Engineer: The target is the STAS domain-containing protein, and the binder is a nanobody.
Target sequence: MVQYLNQQLVVSGKIDFENAEQQYQAGLAIIKKQQSFPLVVDLTELEHGSTLALAVLVQWLRETPKNTGLHFKNVPEKMLKIIQACHLQDDLQMI
Starting nanobody: QVQLVESGGGLVQPGRSLRLSCAASGYKFNFLLMAWYRQAPGKQRELVASIFITGTTNYADSVKGRFTISRDNGKNTVYLQMNSLKPEDTAVYYCNVFLYDYWGQGTQVTVSS

Folding the sequences together gives this model.
């Protein structure tokens, strides 16, 4: 589930094959309403950092100014391993 | 500008196989996650299979065990091997750089007697 709470994009539950496109569009709608960046993306409640979830995060990032408008909070350890394997550590701002 | 060119579709009998190919060009980060989608008449486009740059794959339940996605990172090409085809697999198949909003013409797959 993707929500705008406390001026943050909050991601909870799973991103999987059945919901990835709908979750992406929901987050994109939030991003497109932002008047200023960066927007914090809170991953605290994201279950099972998957390759699908990472791809959604990257596609959101690309929709922000200069591809730098998102800061990612509480990135799950499994997702950190995927980020490292893809050499994306310098492209994703993690806080 | 991204270009995506799908090929390999056709008319086949149930139980037969097809192999789809997709050549991608013009996308600087094209290799992270590539995917096949399909759209049957009157239905929404659905994600069929995906393959991550490291080789991790995912499949829709309806095709698991029958379809195999693969990629050639050196050629920017993704493939979909479709075995044991059923009439419900009839659709236009599209490849995509996952969730990218550009779509090619696709390739028609028709499974019927």
């Amino acid at each position: 589930m993707v929500q705008y709470l406390n001026q943050q994009l909050v991601v909870s539950g799973k991103i999987d094959f059945e919901n990835a496109e709908q979750q992406y569009q929901a987050g994109l709608a939030i991003i497109k309403k932002q008047q200023s960046f960066p927007l914090v993306v809170d991953l605290t409640e994201l279950e099972h950092g998957s390759t699908l979830a990472l791809a959604v995060l990257v596609q959101w990032l690309r929709e922000t100014p200069k591809n730098t408008g998102l800061h990612f909070k509480n990135v799950p350890e499994k997702m950190l391993k995927i980020i490292q394997a893809c050499h994306l550590q310098d492209d994703l701002q993690m806080i | 500008q991204v270009q995506l060119v799908e090929s390999g579709g056709g008319l086949v009998q149930p139980g037969r196989s097809l192999r789809l190919s997709c050549a991608a060009s013009g996308y600087k980060f094209n290799f992270l996650l590539m995917a096949w989608y399909r759209q049957a008449p009157g239905k929404q486009r659905e994600l069929v299979a995906s393959i991550f740059i490291t080789g991790t794959t995912n499949y829709a339940d309806s095709v698991k065990g029958r379809f195999t996605i693969s990629r050639d990172n050196g050629k920017n090409t993704v493939y979909l091997q479709m075995n044991s085809l059923k009439p419900e697999d009839t659709a236009v198949y599209y490849c995509n750089v996952f969730l990218y909003d550009y779509w090619g013409q696709g390739t028609q797959v028709t499974v019927s007697s």
Structures and verdicts on binding alike are computed estimates, not measurements. Step 1 is L99F, in CDR3. What does the old side chain do?

Analyst: Counting straight along the chain, the binder's Leu99 sits against the target's Glu21, Tyr24, Val56 and Gln59. L99F is predicted to be harmful, so the starting design remains the incumbent. The model can't place Phe99 reliably. Perhaps the larger aromatic ring doesn't fit where leucine did.

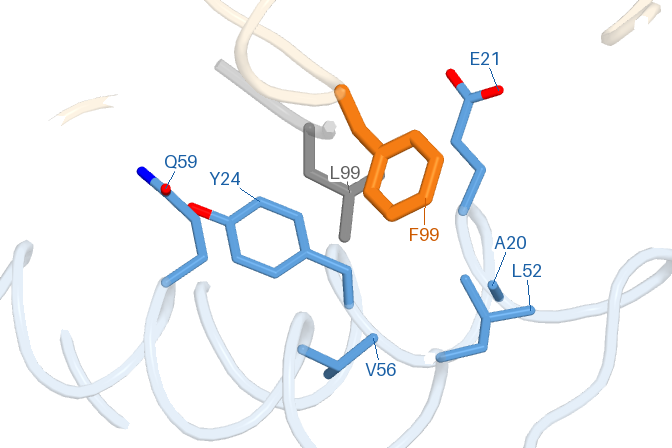
The L99F mutation, with the old side chain in gray, the new one in orange and target residues including Glu21, Tyr24, Val56 and Gln59 in blue. Only one of the repeated predictions is pictured each time, with dashes for its possible hydrogen bonds; some don't hold up in repeat predictions, and the text doesn't count them.

Engineer: Step 2 pairs L33M in CDR1 with Y100R in CDR3. What do those two residues touch beforehand?

Analyst: The binder's Leu33 lies against the target's Leu52 and Ala55, while its Tyr100 only grazes Gln59. Together, the mutations are predicted to boost binding greatly, and both are carried into the new incumbent. Met33 keeps the old contacts and adds the target's Thr51; Arg100 still only grazes Gln59. Methionine's longer, flexible side chain may explain the extra reach, but this step can't divide the credit.

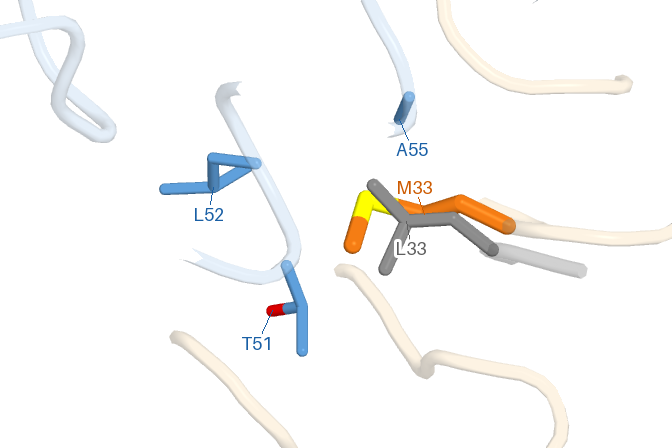
The L33M mutation beside the target's Thr51, Leu52 and Ala55.

Engineer: Step 3 is S50V in CDR2 with F98I in CDR3. Where do they sit?

Analyst: The binder's Ser50 is at the margin of the target's Phe17 and Leu52. Its Phe98 is more deeply engaged, against Ala20, Leu52 and Ala55. The pair is predicted to be severely harmful, and the incumbent stands. Val50 now rests on Phe17, but Ile98 loses all three of phenylalanine's contacts, touching Gln59 instead, with a hydrogen bond from its backbone. Losing the broad aromatic side chain is a plausible cause, though the pair leaves that unproven.

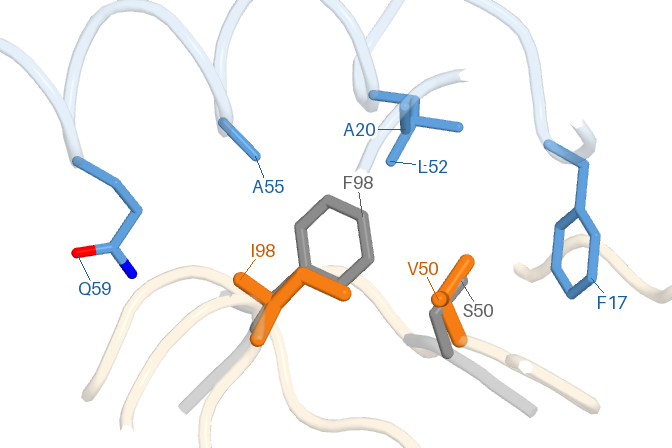
The S50V and F98I mutations near the target's Phe17, Ala20, Leu52, Ala55 and Gln59.

Engineer: Step 4 is N30D, in CDR1. What is Asn30 doing?

Analyst: It makes a hydrogen bond to the target's Arg62. N30D is predicted to be helpful and joins the incumbent. Asp30 forms a salt bridge with Arg62, and opposite charges probably suit this spot better than a neutral partner. That holds even though the binder's Leu32 loses contact with Cys86 and its Ala60 with Phe17.

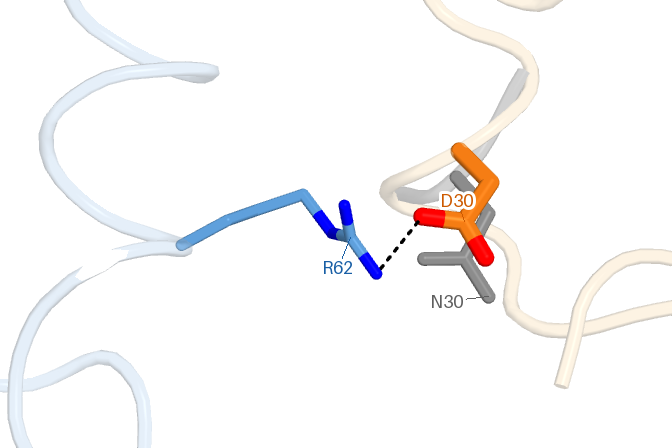
The N30D mutation facing the target's Arg62.

Engineer: Step 5 combines F52L in CDR2 with L99F, now on the updated incumbent. What is at stake?

Analyst: The binder's Phe52 touches the target's Thr51, Leu54, Ile82 and Cys86; Leu99 holds the same four contacts as before. Binding is predicted to diminish sharply, so neither mutation is kept. Neither new side chain has a dependable position in the model. Leucine may be too small to replace Phe52, while Phe99 is again poorly placed, but their shares can't be separated.

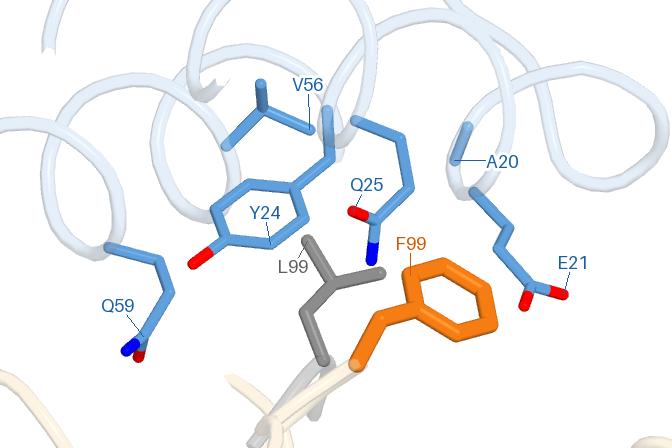
The L99F mutation near target residues including Glu21, Tyr24, Val56 and Gln59.

Engineer: Step 6 is T54I in CDR2 plus L99I. What are the old contacts?

Analyst: The binder's Thr54 touches the target's Ala85, and Leu99 spans Glu21, Tyr24, Val56 and Gln59. This pair, too, is predicted to be very harmful; the incumbent is unchanged. Ile54 adds Cys86, but Ile99 keeps only Tyr24. Isoleucine's different branching may suit the site at 99 poorly. Arg100 gains a salt bridge with Glu63 and contacts with Gln59, which evidently don't compensate.

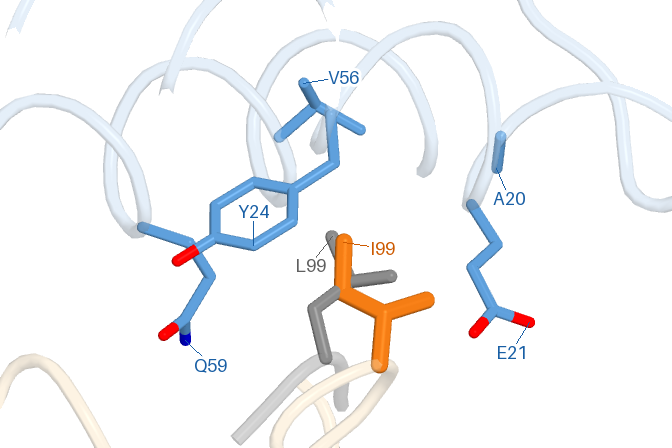
The L99I mutation near target residues including Glu21, Tyr24, Val56 and Gln59.

Engineer: Step 7 is T56V, in CDR2. What does Thr56 contribute?

Analyst: It sits against the target's Thr51. The mutation is predicted to be harmless, with no real change either way, and the incumbent keeps Thr56. Val56 makes the same contact, which fits two side chains of similar size.

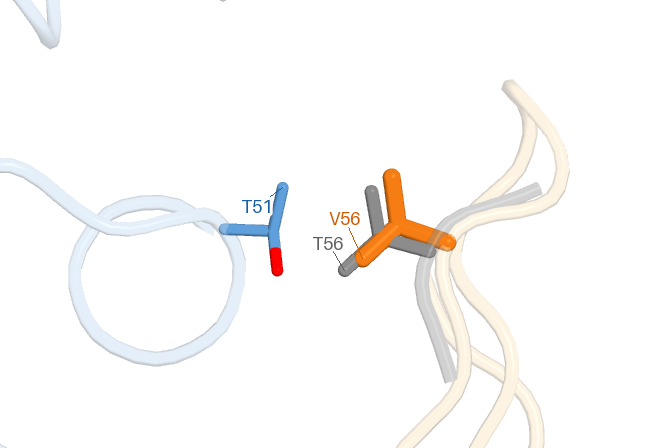
The T56V mutation beside the target's Thr51.

Engineer: Step 8 joins I53Q in CDR2 with R100A in CDR3. Do the old residues touch much?

Analyst: Very little: the binder's Ile53 brushes the target's Cys86, and Arg100 brushes Gln59. Even so, the pair is predicted to diminish binding, and the incumbent holds. Both replacements remain marginal, and Leu32 even regains Cys86. The contacts don't explain the loss, nor do they show which mutation causes it.

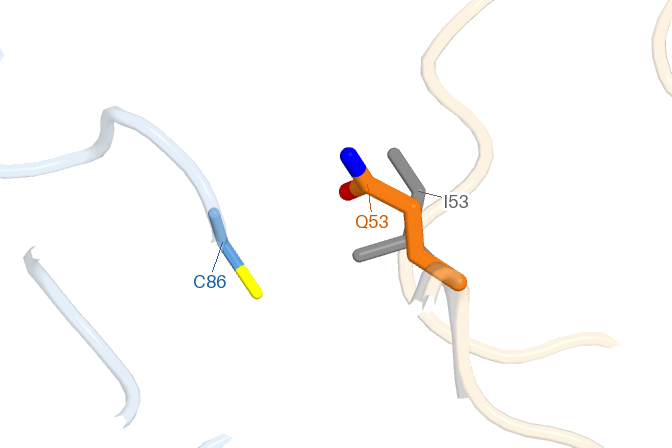
The I53Q mutation near the target's Cys86.

Engineer: Step 9 returns to position 50 with S50R. What changes there?

Analyst: Ser50 only skims the target's Phe17 and Leu52. S50R is predicted to be deeply harmful and is dropped. Arg50 does reach Phe17, but the binder's Met33 loses Thr51 and Ala55, and its Leu47 loses Phe17. A bulky, charged side chain probably disturbs this largely nonpolar area.

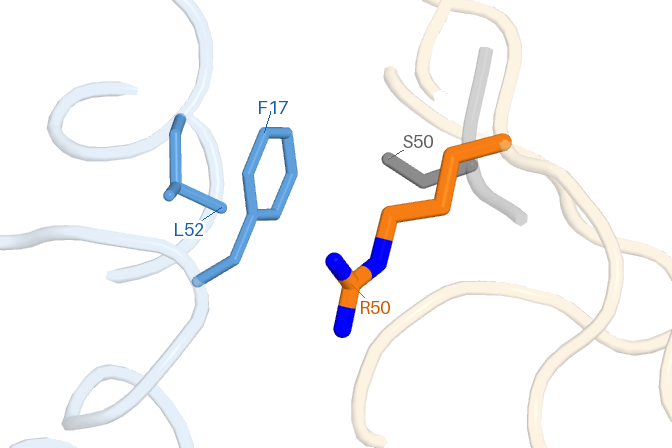
The S50R mutation near the target's Phe17 and Leu52.

Engineer: Step 10 tries S50V without a partner. Same starting contacts?

Analyst: Yes, the same faint touch on the target's Phe17 and Leu52. Alone, S50V is predicted to be helpful, and the new incumbent carries it. Val50 settles against Phe17, where a compact nonpolar side chain is a likely match. Ala60 also meets Phe17, and Phe98 gains a backbone hydrogen bond to Gln59. The result makes F98I the likelier source of the harm in step 3, although the incumbent has also gained N30D since then.

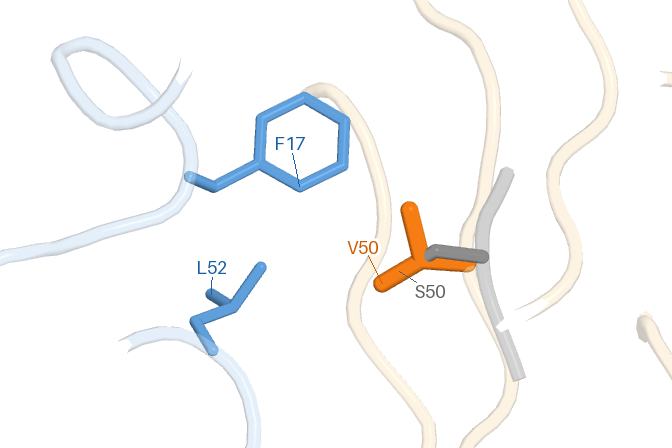
The S50V mutation near the target's Phe17 and Leu52.

Engineer: Step 11 repeats T56V, now with Val50 present. Is Thr56 still in the same place?

Analyst: It still rests on the target's Thr51. This time T56V is predicted to be harmful, so Thr56 stays in the incumbent. Val56 has only a marginal hold on Thr51, unlike in step 7. The weaker contact may account for the difference, which suggests that the effect depends on the surrounding design.

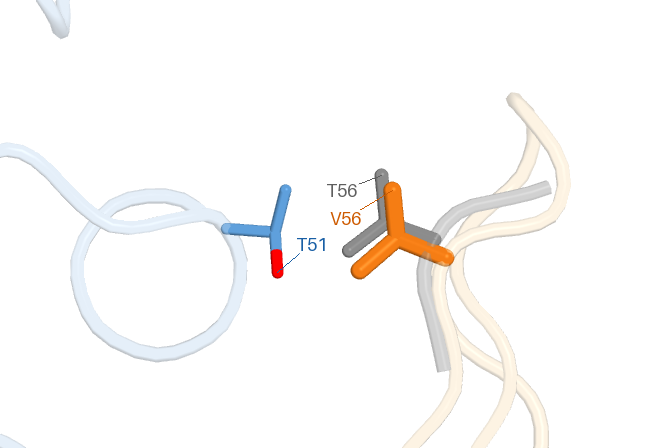
The T56V mutation beside the target's Thr51.

Engineer: Step 12 is V97L, in CDR3. Does Val97 meet the target?

Analyst: Only at the edge of Gln59. V97L is predicted to diminish binding, and the incumbent remains. Leu97 has no steady contact with the target; meanwhile Phe98 loses its backbone hydrogen bond to Gln59 and Arg100 its contact there. The larger side chain may shift its neighbors, so a residue with little contact of its own can still matter.

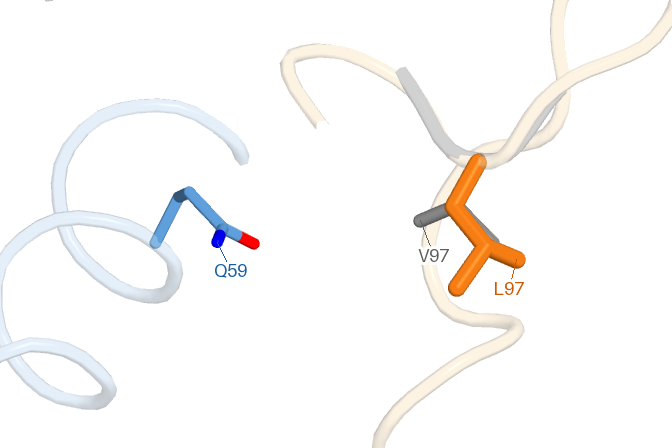
The V97L mutation near the target's Gln59.

Engineer: Step 13 is L32S, in CDR1. What does Leu32 cover?

Analyst: The target's Val58, Cys86 and Leu88. Replacing it is predicted to be extremely harmful, and the incumbent keeps leucine. Ser32 makes a hydrogen bond to Arg62 but gives up all three earlier contacts, and Met33 loses Thr51 and Leu52. One polar bond probably can't repay the lost nonpolar contact.

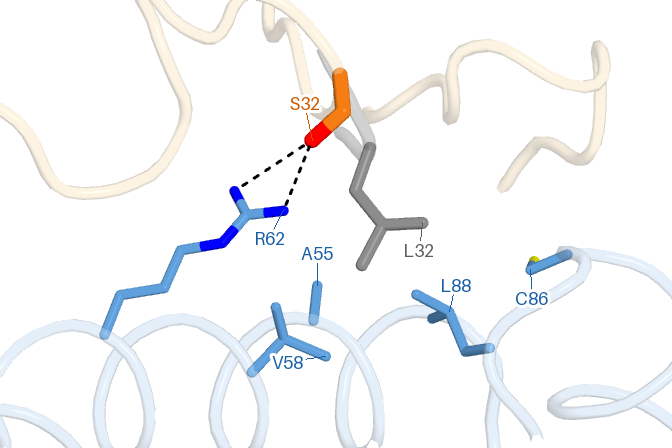
The L32S mutation near the target's Ala55, Val58, Arg62, Cys86 and Leu88.

Engineer: Step 14 is M33L, which restores the original residue at 33. What does Met33 hold?

Analyst: The target's Thr51, Leu52 and Ala55. Going back is predicted to diminish binding by a wide margin, so Met33 stays. Leu33 keeps only Ala55, presumably because it is the shorter side chain. This isolates methionine's value in the present incumbent, which step 2 could not do.

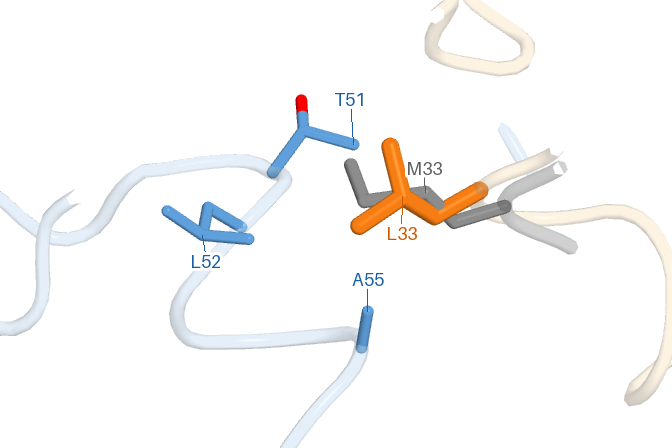
The M33L mutation beside the target's Thr51, Leu52 and Ala55.

Engineer: Step 15 is L99P. Is Leu99 still making its original contacts?

Analyst: All four: the target's Glu21, Tyr24, Val56 and Gln59. L99P is predicted to be profoundly harmful, leaving the incumbent as it is. Pro99 has no trustworthy placement in the model. Its smaller side chain probably can't cover the same surface.

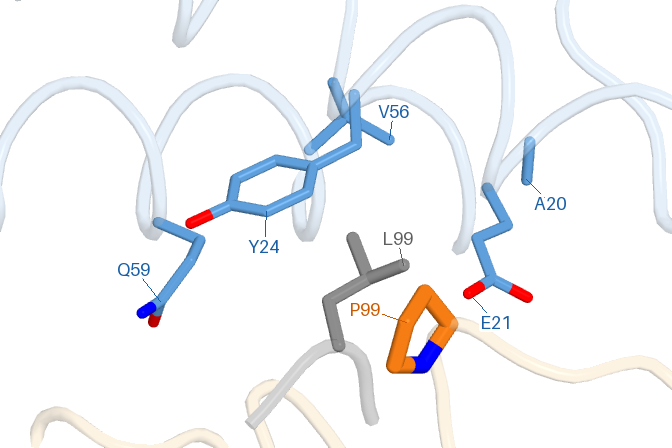
The L99P mutation near target residues including Glu21, Tyr24, Val56 and Gln59.

Engineer: Step 16 is R100S. What does Arg100 do by this point?

Analyst: It touches the target's Gln59 and forms a salt bridge with Glu63, but lies close to the like-charged Arg62. R100S is predicted to be harmless, about level with the incumbent, which keeps arginine. Ser100 barely reaches Gln59. The lost attraction may be offset by relief from Arg62's repulsion; Tyr37 also gains a hydrogen bond to Glu21, while Phe98 loses Ala55 and its backbone bond to Gln59.

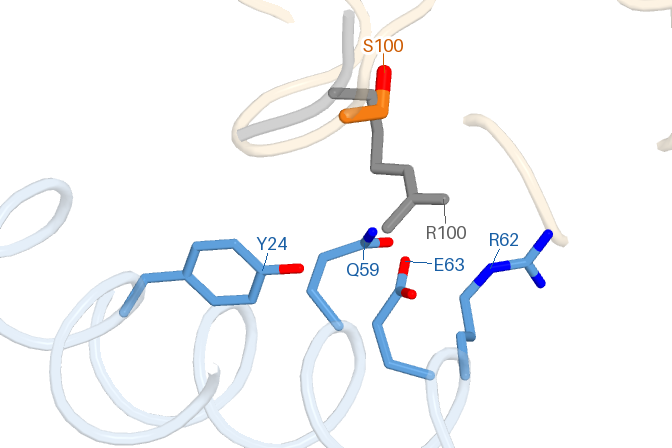
The R100S mutation near the target's Tyr24, Gln59, Arg62 and Glu63.

Engineer: Step 17 pairs F29W in CDR1 with F98L. How do the old residues compare?

Analyst: The binder's Phe29 merely skirts the target's Arg62. Phe98 touches Ala20, Leu52 and Ala55 and has its backbone hydrogen bond to Gln59. The pair is predicted to be gravely harmful, and the incumbent is retained. Trp29 spreads over Val58, Leu61, Arg62, Asn67, Leu88 and Asp91, yet Leu98 keeps only the backbone bond. Loss of the aromatic side chain at 98 may outweigh those gains, but the mutations aren't separated.

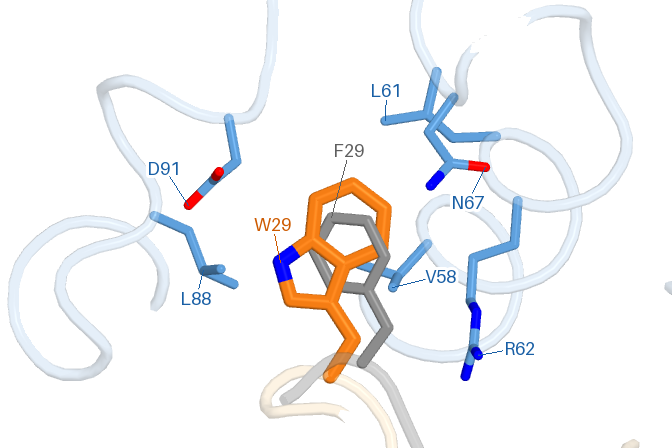
The F29W mutation near the target's Val58, Leu61, Arg62, Asn67, Leu88 and Asp91.

Engineer: Step 18 is F98L again, this time with Y59Q in CDR2. What does Tyr59 add?

Analyst: Only a light touch on the target's Phe17; Phe98 has the contacts just described. Together, the mutations are predicted to diminish binding severely, and neither is adopted. Neither Gln59 nor Leu98 on the binder is placed with confidence. Leucine's smaller, non-aromatic side chain may again be the weakness, though Y59Q could contribute.

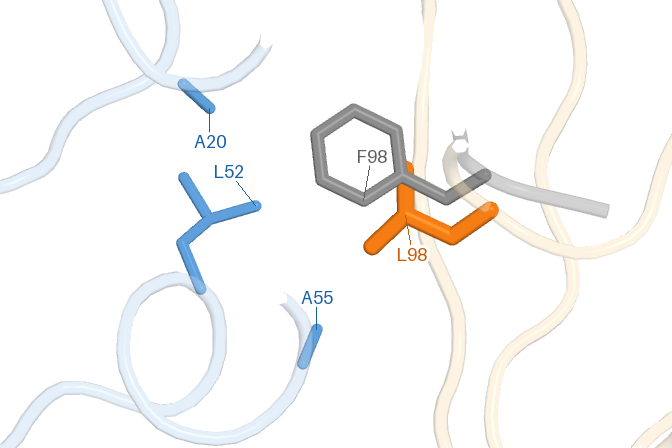
The F98L mutation near the target's Ala20, Leu52 and Ala55.

Engineer: Step 19 is F52S. What does Phe52 touch in this incumbent?

Analyst: The target's Thr51, Ile82 and Cys86. F52S is predicted to be drastically harmful, so Phe52 stays. Ser52 reaches only Thr51, and contacts elsewhere go too, including Thr56 with Thr51 and Phe98 with Ala55. A small polar side chain probably can't fill phenylalanine's place.

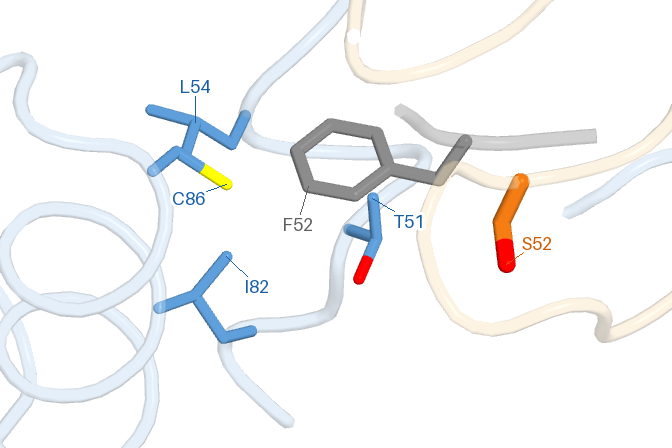
The F52S mutation near the target's Thr51, Leu54, Ile82 and Cys86.

Engineer: Which design stands at the end, and what does this target want from a binder?

Analyst: The overall best is the incumbent from step 10, carrying N30D, L33M, S50V and Y100R. It is predicted to bind far better than the starting design.
Final nanobody: QVQLVESGGGLVQPGRSLRLSCAASGYKFDFLMMAWYRQAPGKQRELVAVIFITGTTNYADSVKGRFTISRDNGKNTVYLQMNSLKPEDTAVYYCNVFLRDYWGQGTQVTVSS

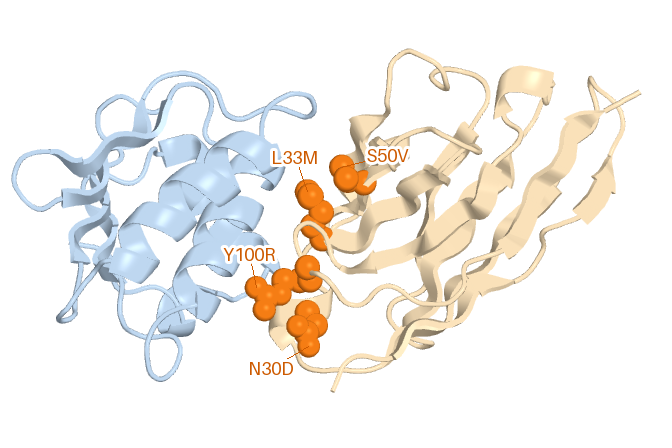
The whole final complex, with the target in pale blue, the binder in pale orange and the side chains that differ from the start as orange spheres.

The predictions favor a mostly nonpolar binder surface with charge at its edge. Leu32, Met33, Phe52 and Leu99 carry much of it: keep leucine at 32 and 99, methionine at 33 and a large aromatic at 52. Phe98 also looks important, though it is only ever changed alongside another residue. At 50, choose compact, nonpolar valine and avoid arginine. At 30, aspartate suits the target's Arg62.

Other positions call for more caution. Val97 is best left alone despite its slight contact, and Thr56 is the safer choice because valine's effect varies with context. Arg100 arrives in a helpful pair, but serine does about as well there, so its charge doesn't appear essential. The roles of Phe29, Ile53, Thr54 and Tyr59 remain unresolved, since each changes only in a pair. Above all, avoid trading well-placed nonpolar contacts for a lone polar bond, and don't assume that more contacts mean better predicted binding.